The surface covered by this nanobody (VHH) is a group of β-strands, bordered by helices and loops, on a bacterial DUF721 domain-containing protein. The strands display hydrophobic and aromatic side chains, with charged and polar groups around them. All structures and binding outcomes here come from computational prediction, and none has been measured in an experiment.

Target sequence: MSNKARSGRFRTLGEAAKNLLDARLGSKLKDYEAVQAWPDAAGPKIASRCVALGIKSDILYVTVPTKVWFTELKALKKKLILNVNQRVGREVIKDIKFITGSSKRKQ

Starting nanobody: DVQLQESGGGLVQAGGSLRLSCAASGSKLGKYFVGWWRQAPGKEREFVARIDSEGSILLADSVKGRFTISIDSAENTLALQMNRLKPEDTAVYYCFAVNGGSYWGQGTQVTVSS

The predicted pose of the binder on its target:
């Protein structure tokens, strides 16, 4: 008799093992996976100008070079979140924060 | 809150080197995504380099093999070593730090003469 292959328990055991692994690796792996997924999730035009910095509190931080880029990417935010999570294969981000440059410099 | 101050800019001949420094106060840089961007007259701001929270480095393609980014945790400073400088590297260089909010230095001018 398989001690691990009962149909219901085998599937539950696999889920339990995955959950334990995710808990032990979760925050480190989420950061790496999201940043690595960004270029493909966003496409080459966006990724060449807008760079993923990493995740904090389930938010992906992405630099944008101008206010025009900010406005365009804001309109695509839901799609970009979906694309990142789909490339990773699970929900690793809940939001994206686009970081624009400040014009607070003294003249 | 973190305050950032760049230094080390100047005039250098093409092929030369410069090292930029960004001193941080008010908070430890290790709490932030930290990096550099630059802006030349009449151009968009351009990403140069960053260190993520795990210490991983990303460089823009235009500076790969020429620039190196590093953090000195003891001094709480971010550095950008720029080698084999080209006239197209001429810009104001800004350090940045991001964690929830975003913080920027005042910038330091780098001018590369041909």
């Amino acid at each position: 008799m398989s001690n691990k292959a009962r149909s219901g328990r085998f599937r539950t055991l696999g889920e339990a093992a995955k959950n334990l692994l995710d808990a032990r690796l979760g925050s480190k792996l989420k950061d790496y996976e999201a940043v690595q997924a960004w270029p493909d999730a966003a496409g080459p035009k966006i990724a060449s100008r807008c760079v993923a910095l990493g995740i904090k509190s389930d938010i992906l931080y992405v630099t944008v070079p101008t206010k025009v880029w900010f406005t365009e990417l804001k309109a695509l935010k839901k799609k970009l979140i979906l694309n990142v999570n789909q490339r990773v294969g699970r929900e690793v981000i809940k939001d994206i924060k686009f970081i624009t440059g400040s014009s607070k410099r003294k003249q | 809150d973190v305050q950032l101050q760049e230094s080390g800019g100047g005039l250098v001949q093409a092929g030369g080197s410069l090292r930029l420094s960004c001193a941080a106060s008010g908070s430890k840089l290790g709490k932030y995504f930290v990096g550099w961007w630059r802006q030349a007259p009449g151009k968009e701001r351009e990403f140069v380099a960053r260190i993520d929270s795990e210490g991983s480095i990303l460089l823009a393609d235009s500076v790969k093999g020429r620039f190196t980014i590093s953090i000195d945790s003891a001094e709480n400073t971010l550095a950008l070593q720029m080698n084999r400088l080209k006239p197209e590297d001429t810009a104001v260089y800004y350090c940045f730090a991001v964690n929830g909010g975003s913080y920027w230095g005042q910038g330091t001018q780098v001018t590369v003469s041909s």

Residues are numbered sequentially along each chain, not by an antibody scheme. In the starting model, the binder's Phe33 in CDR1, Arg50 in CDR2, and Phe96 and Val98 in CDR3 gather around target Leu53. The framework also takes part, with binder Glu44 forming a salt bridge to target Arg49. Every substitution is in the binder, and each mutant is compared with the parent, the best design up to that point.

The first mutant combines p.Arg50Ser and p.Phe96Tyr and is predicted to bind far worse. Both original side chains rest against target Leu53. Serine removes most of one, while tyrosine adds a polar hydroxyl to the other. The model cannot place this mutant reliably, so there are no new contacts to inspect, and either change could be responsible. The starting design remains the parent.

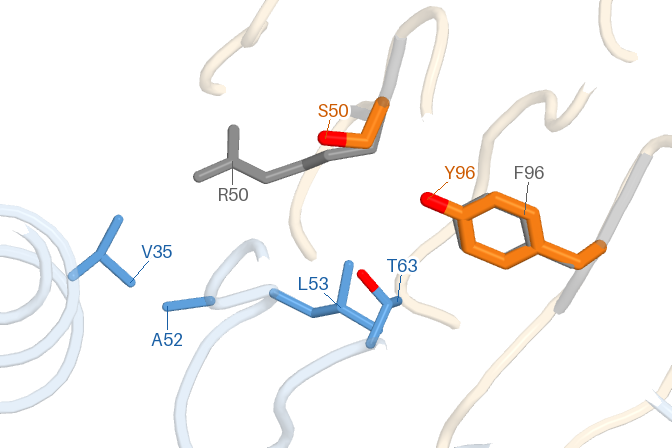
p.Arg50Ser and p.Phe96Tyr are laid onto the parent's pose near target Val35, Ala52, Leu53 and Thr63, with old side chains gray, new ones orange and target residues blue. In every panel, a dashed line is a polar contact in that particular model; a bond that most other predictions lack is treated as absent in the text.

With p.Phe33Met, p.Arg50Lys and p.Gly101Ser, the mutant ranks worse. The binder's Phe33 spans target Leu53, Gly54, Lys56 and Tyr61, whereas methionine reaches only Leu53. The new lysine forms a salt bridge with target Asp31 and a hydrogen bond to the Leu53 backbone, and the serine grazes target Ile99. However, the binder shifts and its Glu44 loses its salt bridge. The new polar contacts apparently do not repay these losses.

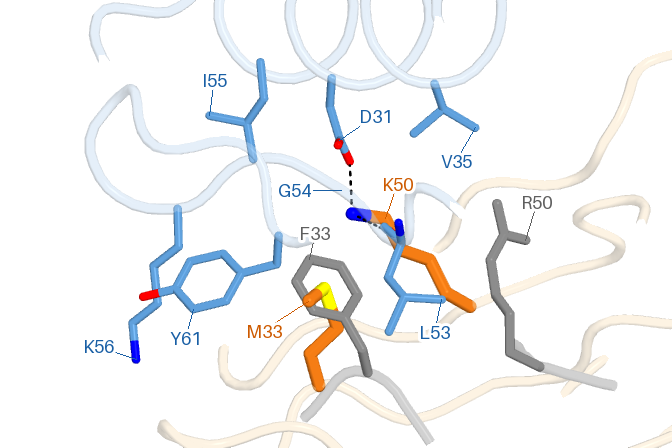
p.Phe33Met and p.Arg50Lys are shown with target Asp31, Leu53, Gly54, Lys56 and Tyr61.

For p.Lys31Ile with p.Ser102Glu, the predicted effect is positive. In CDR1, isoleucine gives up the lysine's faint contact with target Lys56. In CDR3, the serine only brushes target Ile99, but glutamate lies against it and hydrogen-bonds to the loop that follows, including the backbone of target Thr100 and Gly101. The pose adjusts, bringing binder Tyr32 onto target Lys56 and Tyr61. The new bonds are a plausible source of the gain, although this pair cannot establish that. Both substitutions enter the parent.

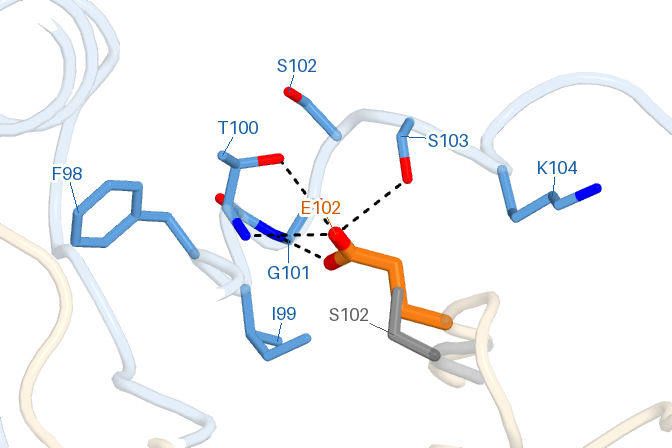
p.Ser102Glu is shown beside target Ile99, Thr100 and Gly101.

The pair p.Phe33Tyr and p.Gly100Lys leaves the ranking essentially unchanged. Tyrosine preserves the ring's contacts with target Leu53, Gly54 and Tyr61 and adds hydrogen bonds to the backbone of Gly54 and Ile55. The lysine bonds through its own backbone to target Lys97, which glycine only skims. Extra hydrogen bonds need not help, since polar groups must shed water to make them. Neither substitution is kept.

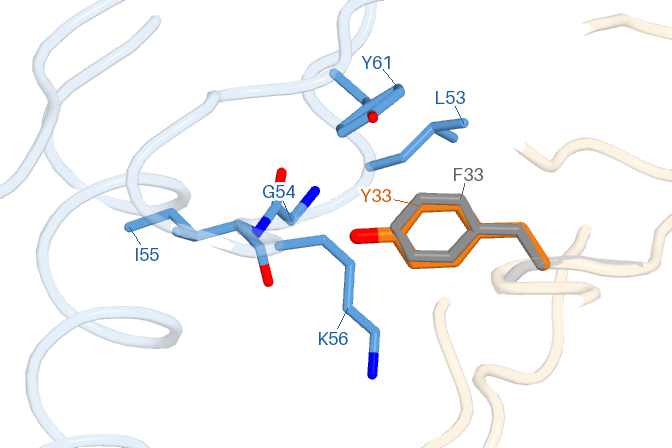
p.Phe33Tyr is shown with the old binder laid onto the new pose, beside target Leu53, Gly54, Ile55 and Tyr61.

A mutant carrying p.Asp52Ser and p.Gly101Asp is predicted to bind better. The binder's Asp52, in CDR2, sits close to target Asp31, putting two negative charges together. Neutral serine probably relieves that repulsion while making little contact itself. The new aspartate in CDR3 lightly touches target Lys97, a compatible charge, and binder Trp37 gains contact with target Val64. Either substitution may contribute, and both are carried forward.

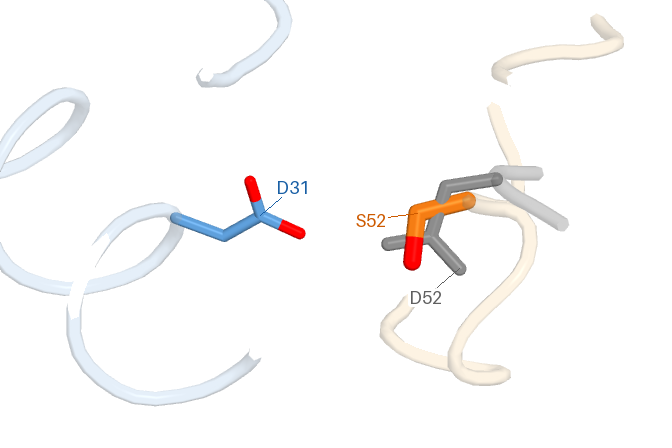
p.Asp52Ser is shown next to target Asp31.

Together, p.Tyr32Phe, p.Glu54Thr and p.Glu102Leu have a negative predicted effect. Phenylalanine keeps the tyrosine's contacts with target Lys56 and Tyr61. Threonine only grazes target Lys28, where the longer glutamate lies against both Ser27 and Lys28. Leucine still meets target Ile99, but its hydrocarbon side chain cannot bond to the loop backbone. The binder also shifts, losing framework contacts, and the cost cannot be assigned to one substitution.

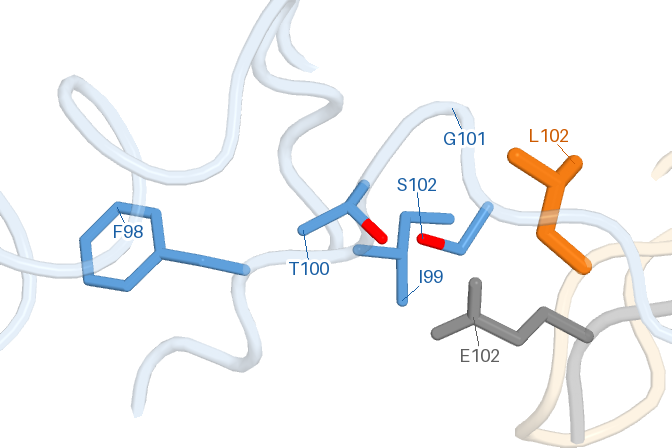
p.Glu102Leu is shown with target Phe98, Ile99, Thr100 and Gly101.

Pairing p.Gly100Asp with p.Glu102Leu gives a mutant that ranks worse. Aspartate touches target Lys97, but without the backbone hydrogen bond that glycine makes in this parent. Leucine lies against target Thr100 and Gly101 without bonding to them. Both CDR3 positions thus trade hydrogen bonds for simple contact, which a new salt bridge from binder Arg50 to target Asp31 seems unable to offset.

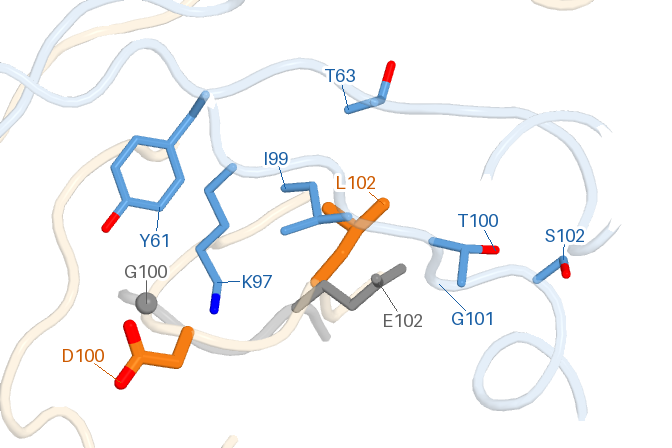
p.Gly100Asp and p.Glu102Leu are shown with target Lys97, Ile99, Thr100 and Gly101.

The combination of p.Ser53Asp, p.Glu54Thr and p.Gly100Ala ranks better. The new aspartate forms a salt bridge with target Lys56, where serine has no lasting contact, although it also comes near the like charge of target Asp31. Threonine removes a negative charge, keeps contact with target Ser27 and Lys28, and hydrogen-bonds to Asp31, as binder Ser52 and Ser56 now do too. Alanine retains the backbone bond to target Lys97. Surrounding a carboxylate with hydroxyl groups is a likely benefit, and all three substitutions join the parent.

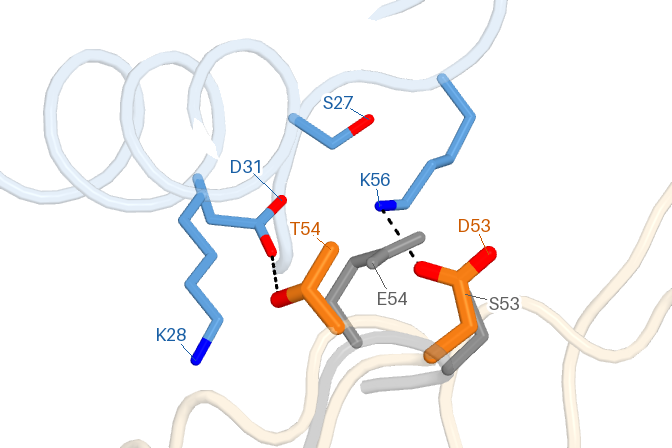
p.Ser53Asp and p.Glu54Thr are shown with target Ser27, Lys28, Asp31 and Lys56.

With p.Phe33Leu and p.Ser52Arg, predicted binding is far worse. Leucine replaces the broad ring that covers target Leu53, Gly54, Lys56 and Tyr61. Arginine complements target Asp31 in charge, but may be too large for the space where serine bonds to it. No trustworthy pose emerges, so these explanations remain conjecture.

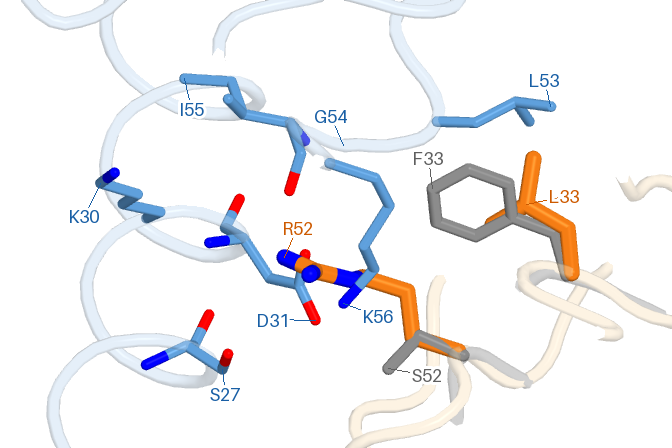
p.Phe33Leu and p.Ser52Arg are laid onto the parent's pose near target Asp31, Leu53, Gly54 and Lys56.

On its own, p.Glu102Leu has a large negative predicted effect. Leucine touches target Ile99 and Gly101, but the hydrogen bonds to the loop backbone disappear, and binder Glu44 and Arg45 lose contact with target Pro65. This single substitution isolates position 102 and suggests that the glutamate's polar tip matters more than hydrophobic contact here.

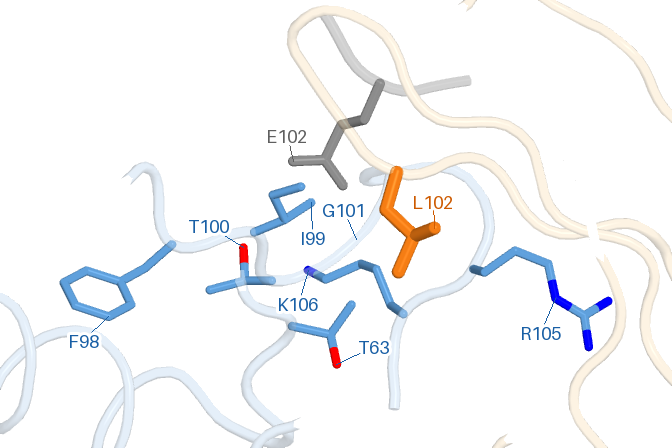
p.Glu102Leu is shown with target Phe98, Ile99, Thr100 and Gly101.

The mutant p.Phe96Gly is predicted to bind better. By this stage the CDR3 phenylalanine makes only marginal contact with target Leu53, and glycine makes no stable contact at all. The gains lie elsewhere: binder Trp37 hydrogen-bonds to target Thr63, Phe47 settles against that same threonine, and Trp104 meets target Ile99. Removing an underused ring may let the framework sit more closely on the strands. This mutant becomes the parent.

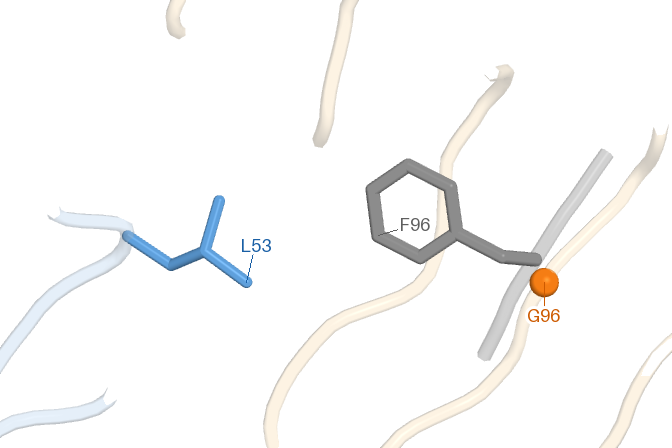
p.Phe96Gly is shown beside target Leu53.

Introducing p.Glu102Val makes the design rank far worse. Like leucine, valine touches target Ile99 but offers no side-chain hydrogen bond to the loop. The pose moves, and even the bond from binder Ser52 to target Asp31 is lost. The glutamate therefore appears to help position the whole binder.

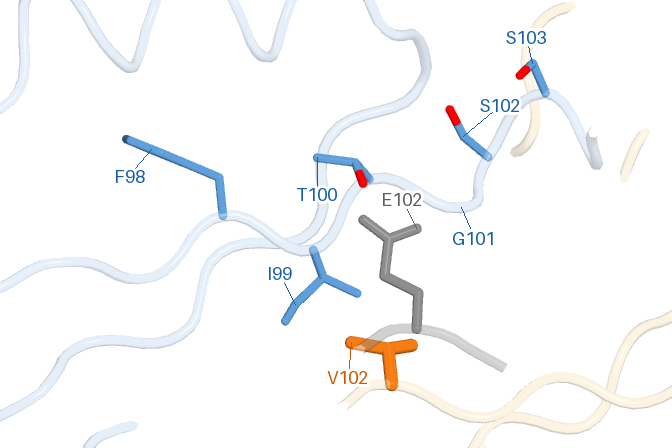
p.Glu102Val is shown with target Ile99, Thr100 and Gly101.

For p.Phe33Ile, the predicted effect is strongly negative. Isoleucine keeps contact with target Tyr61 but not with Leu53 or Gly54, and the binder's neighboring Tyr32 loses its hold on target Lys56 and Tyr61. New backbone hydrogen bonds elsewhere do not rescue the mutant. Hydrophobicity alone seems insufficient, probably because a flat ring covers this stretch of strand better than a branched chain.

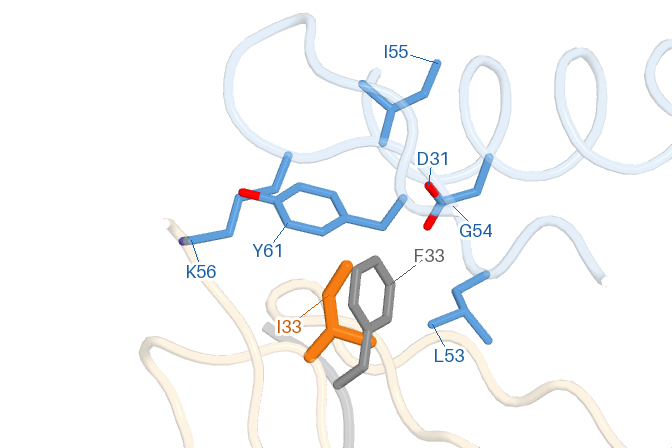
p.Phe33Ile is shown with target Leu53, Gly54, Lys56 and Tyr61.

The CDR2 substitution p.Leu58Arg is predicted to bind worse. Leucine rests on Val35 in a target helix, whereas arginine merely brushes target Val35, Ala52 and Leu53. Binder Ser52 and Thr54 also lose contacts with target Asp31, Ser27 and Lys28. A long, charged side chain is probably a poor match for this nonpolar patch.

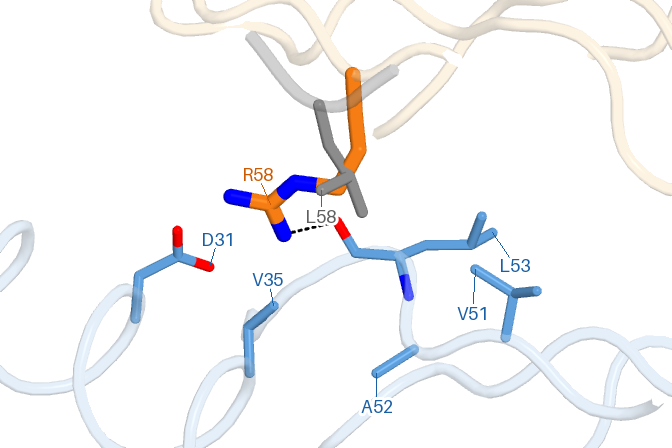
p.Leu58Arg is shown with target Val35, Ala52 and Leu53.

With p.Ala100Gly, the mutant ranks about level with the parent. Both residues bond to target Lys97 through their backbone, so the methyl group appears dispensable. This suggests that the earlier gain accompanying p.Gly100Ala came mainly from the two CDR2 substitutions. The parent keeps its alanine.

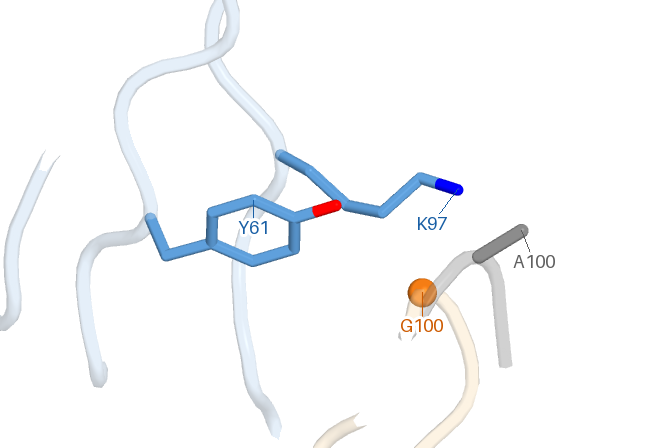
p.Ala100Gly is shown near target Tyr61 and Lys97.

Combining p.Gly30Ser and p.Glu102Leu yields a mutant predicted to bind far worse. Neither glycine nor serine at position 30 in CDR1 engages the target consistently. Leucine touches only target Gly101, the loop hydrogen bonds vanish, and binder Trp37 leaves target Thr63 as the pose shifts. Given its effect alone, the leucine is the likelier cause.

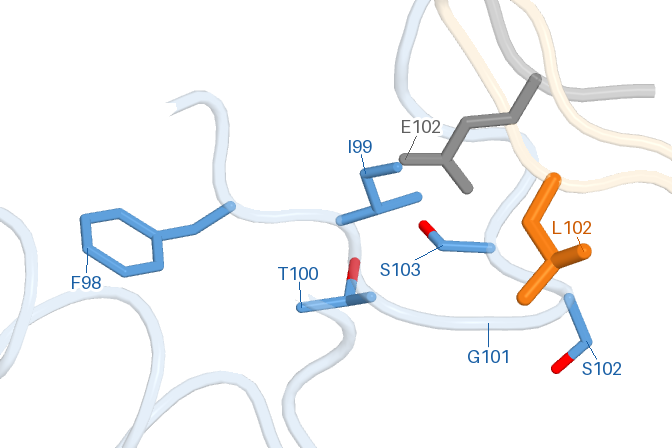
p.Glu102Leu is shown with target Ile99, Thr100, Gly101 and Ser102.

The mutant with p.Asp53Trp and p.Glu102Asp ranks worse. Tryptophan contacts target Ser27 and Lys56 and bonds to the Ile55 backbone, but gives up the salt bridge to Lys56. Aspartate at position 102 keeps the charge and the contact with target Ile99, yet makes no bonds to the loop, perhaps because it is one methylene shorter than glutamate. Either loss could account for the result.

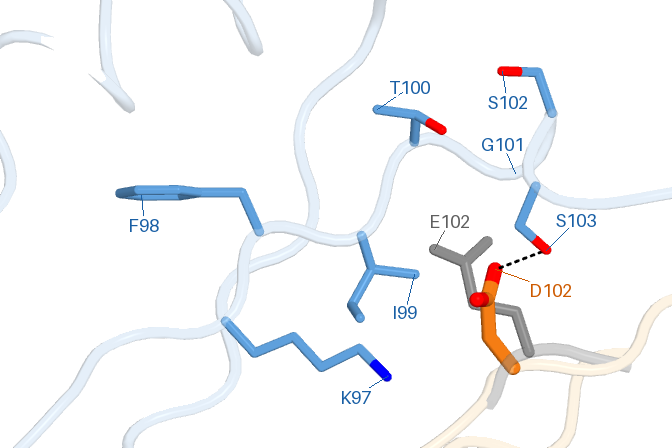
p.Glu102Asp is shown with target Ile99, Thr100 and Gly101.

The best design overall is the parent established by p.Phe96Gly, which also carries p.Lys31Ile, p.Asp52Ser, p.Ser53Asp, p.Glu54Thr, p.Gly100Ala, p.Gly101Asp and p.Ser102Glu. It ranks far better than the starting nanobody, and its interface is predicted with confidence.

Final nanobody: DVQLQESGGGLVQAGGSLRLSCAASGSKLGIYFVGWWRQAPGKEREFVARISDTGSILLADSVKGRFTISIDSAENTLALQMNRLKPEDTAVYYCGAVNADEYWGQGTQVTVSS

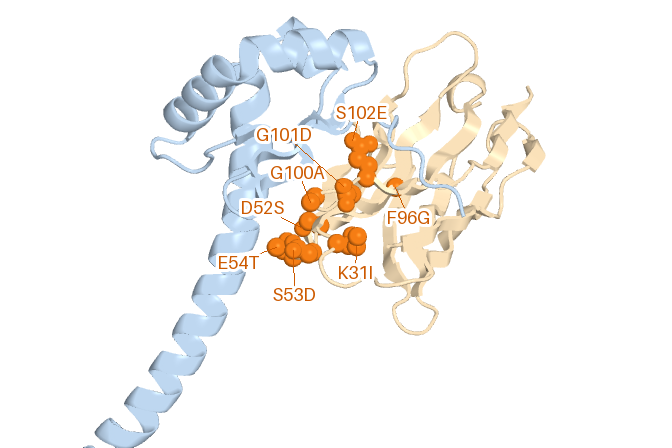
The final complex is shown with the target pale blue, the binder pale orange and side chains that differ from the start as orange spheres.

Against this target, the predictions favor a binder with aromatic cover over the strands and well-placed polar groups at their edges. Binder position 33 calls for a ring over target Leu53, Gly54 and Tyr61, and position 102 for a glutamate that reaches the backbone of target Thr100 and Gly101. In CDR2, the favored arrangement has small hydroxyl side chains at 52, 54 and 56 around target Asp31, an aspartate at 53 facing target Lys56, and leucine at 58 on target Val35. Glycine at 96 appears to make room for binder Trp37, Phe47 and Trp104, while either glycine or alanine serves at 100. Binder Tyr32, Glu44, Arg50 and Val98 also carry contacts, though none was tested alone.

The predictions discourage aliphatic replacements at 33 or 102 and arginine at 58. Less certainly, since these were tested only in combination, they argue against an acidic or bulky residue at 52 and a shortened acid at 102.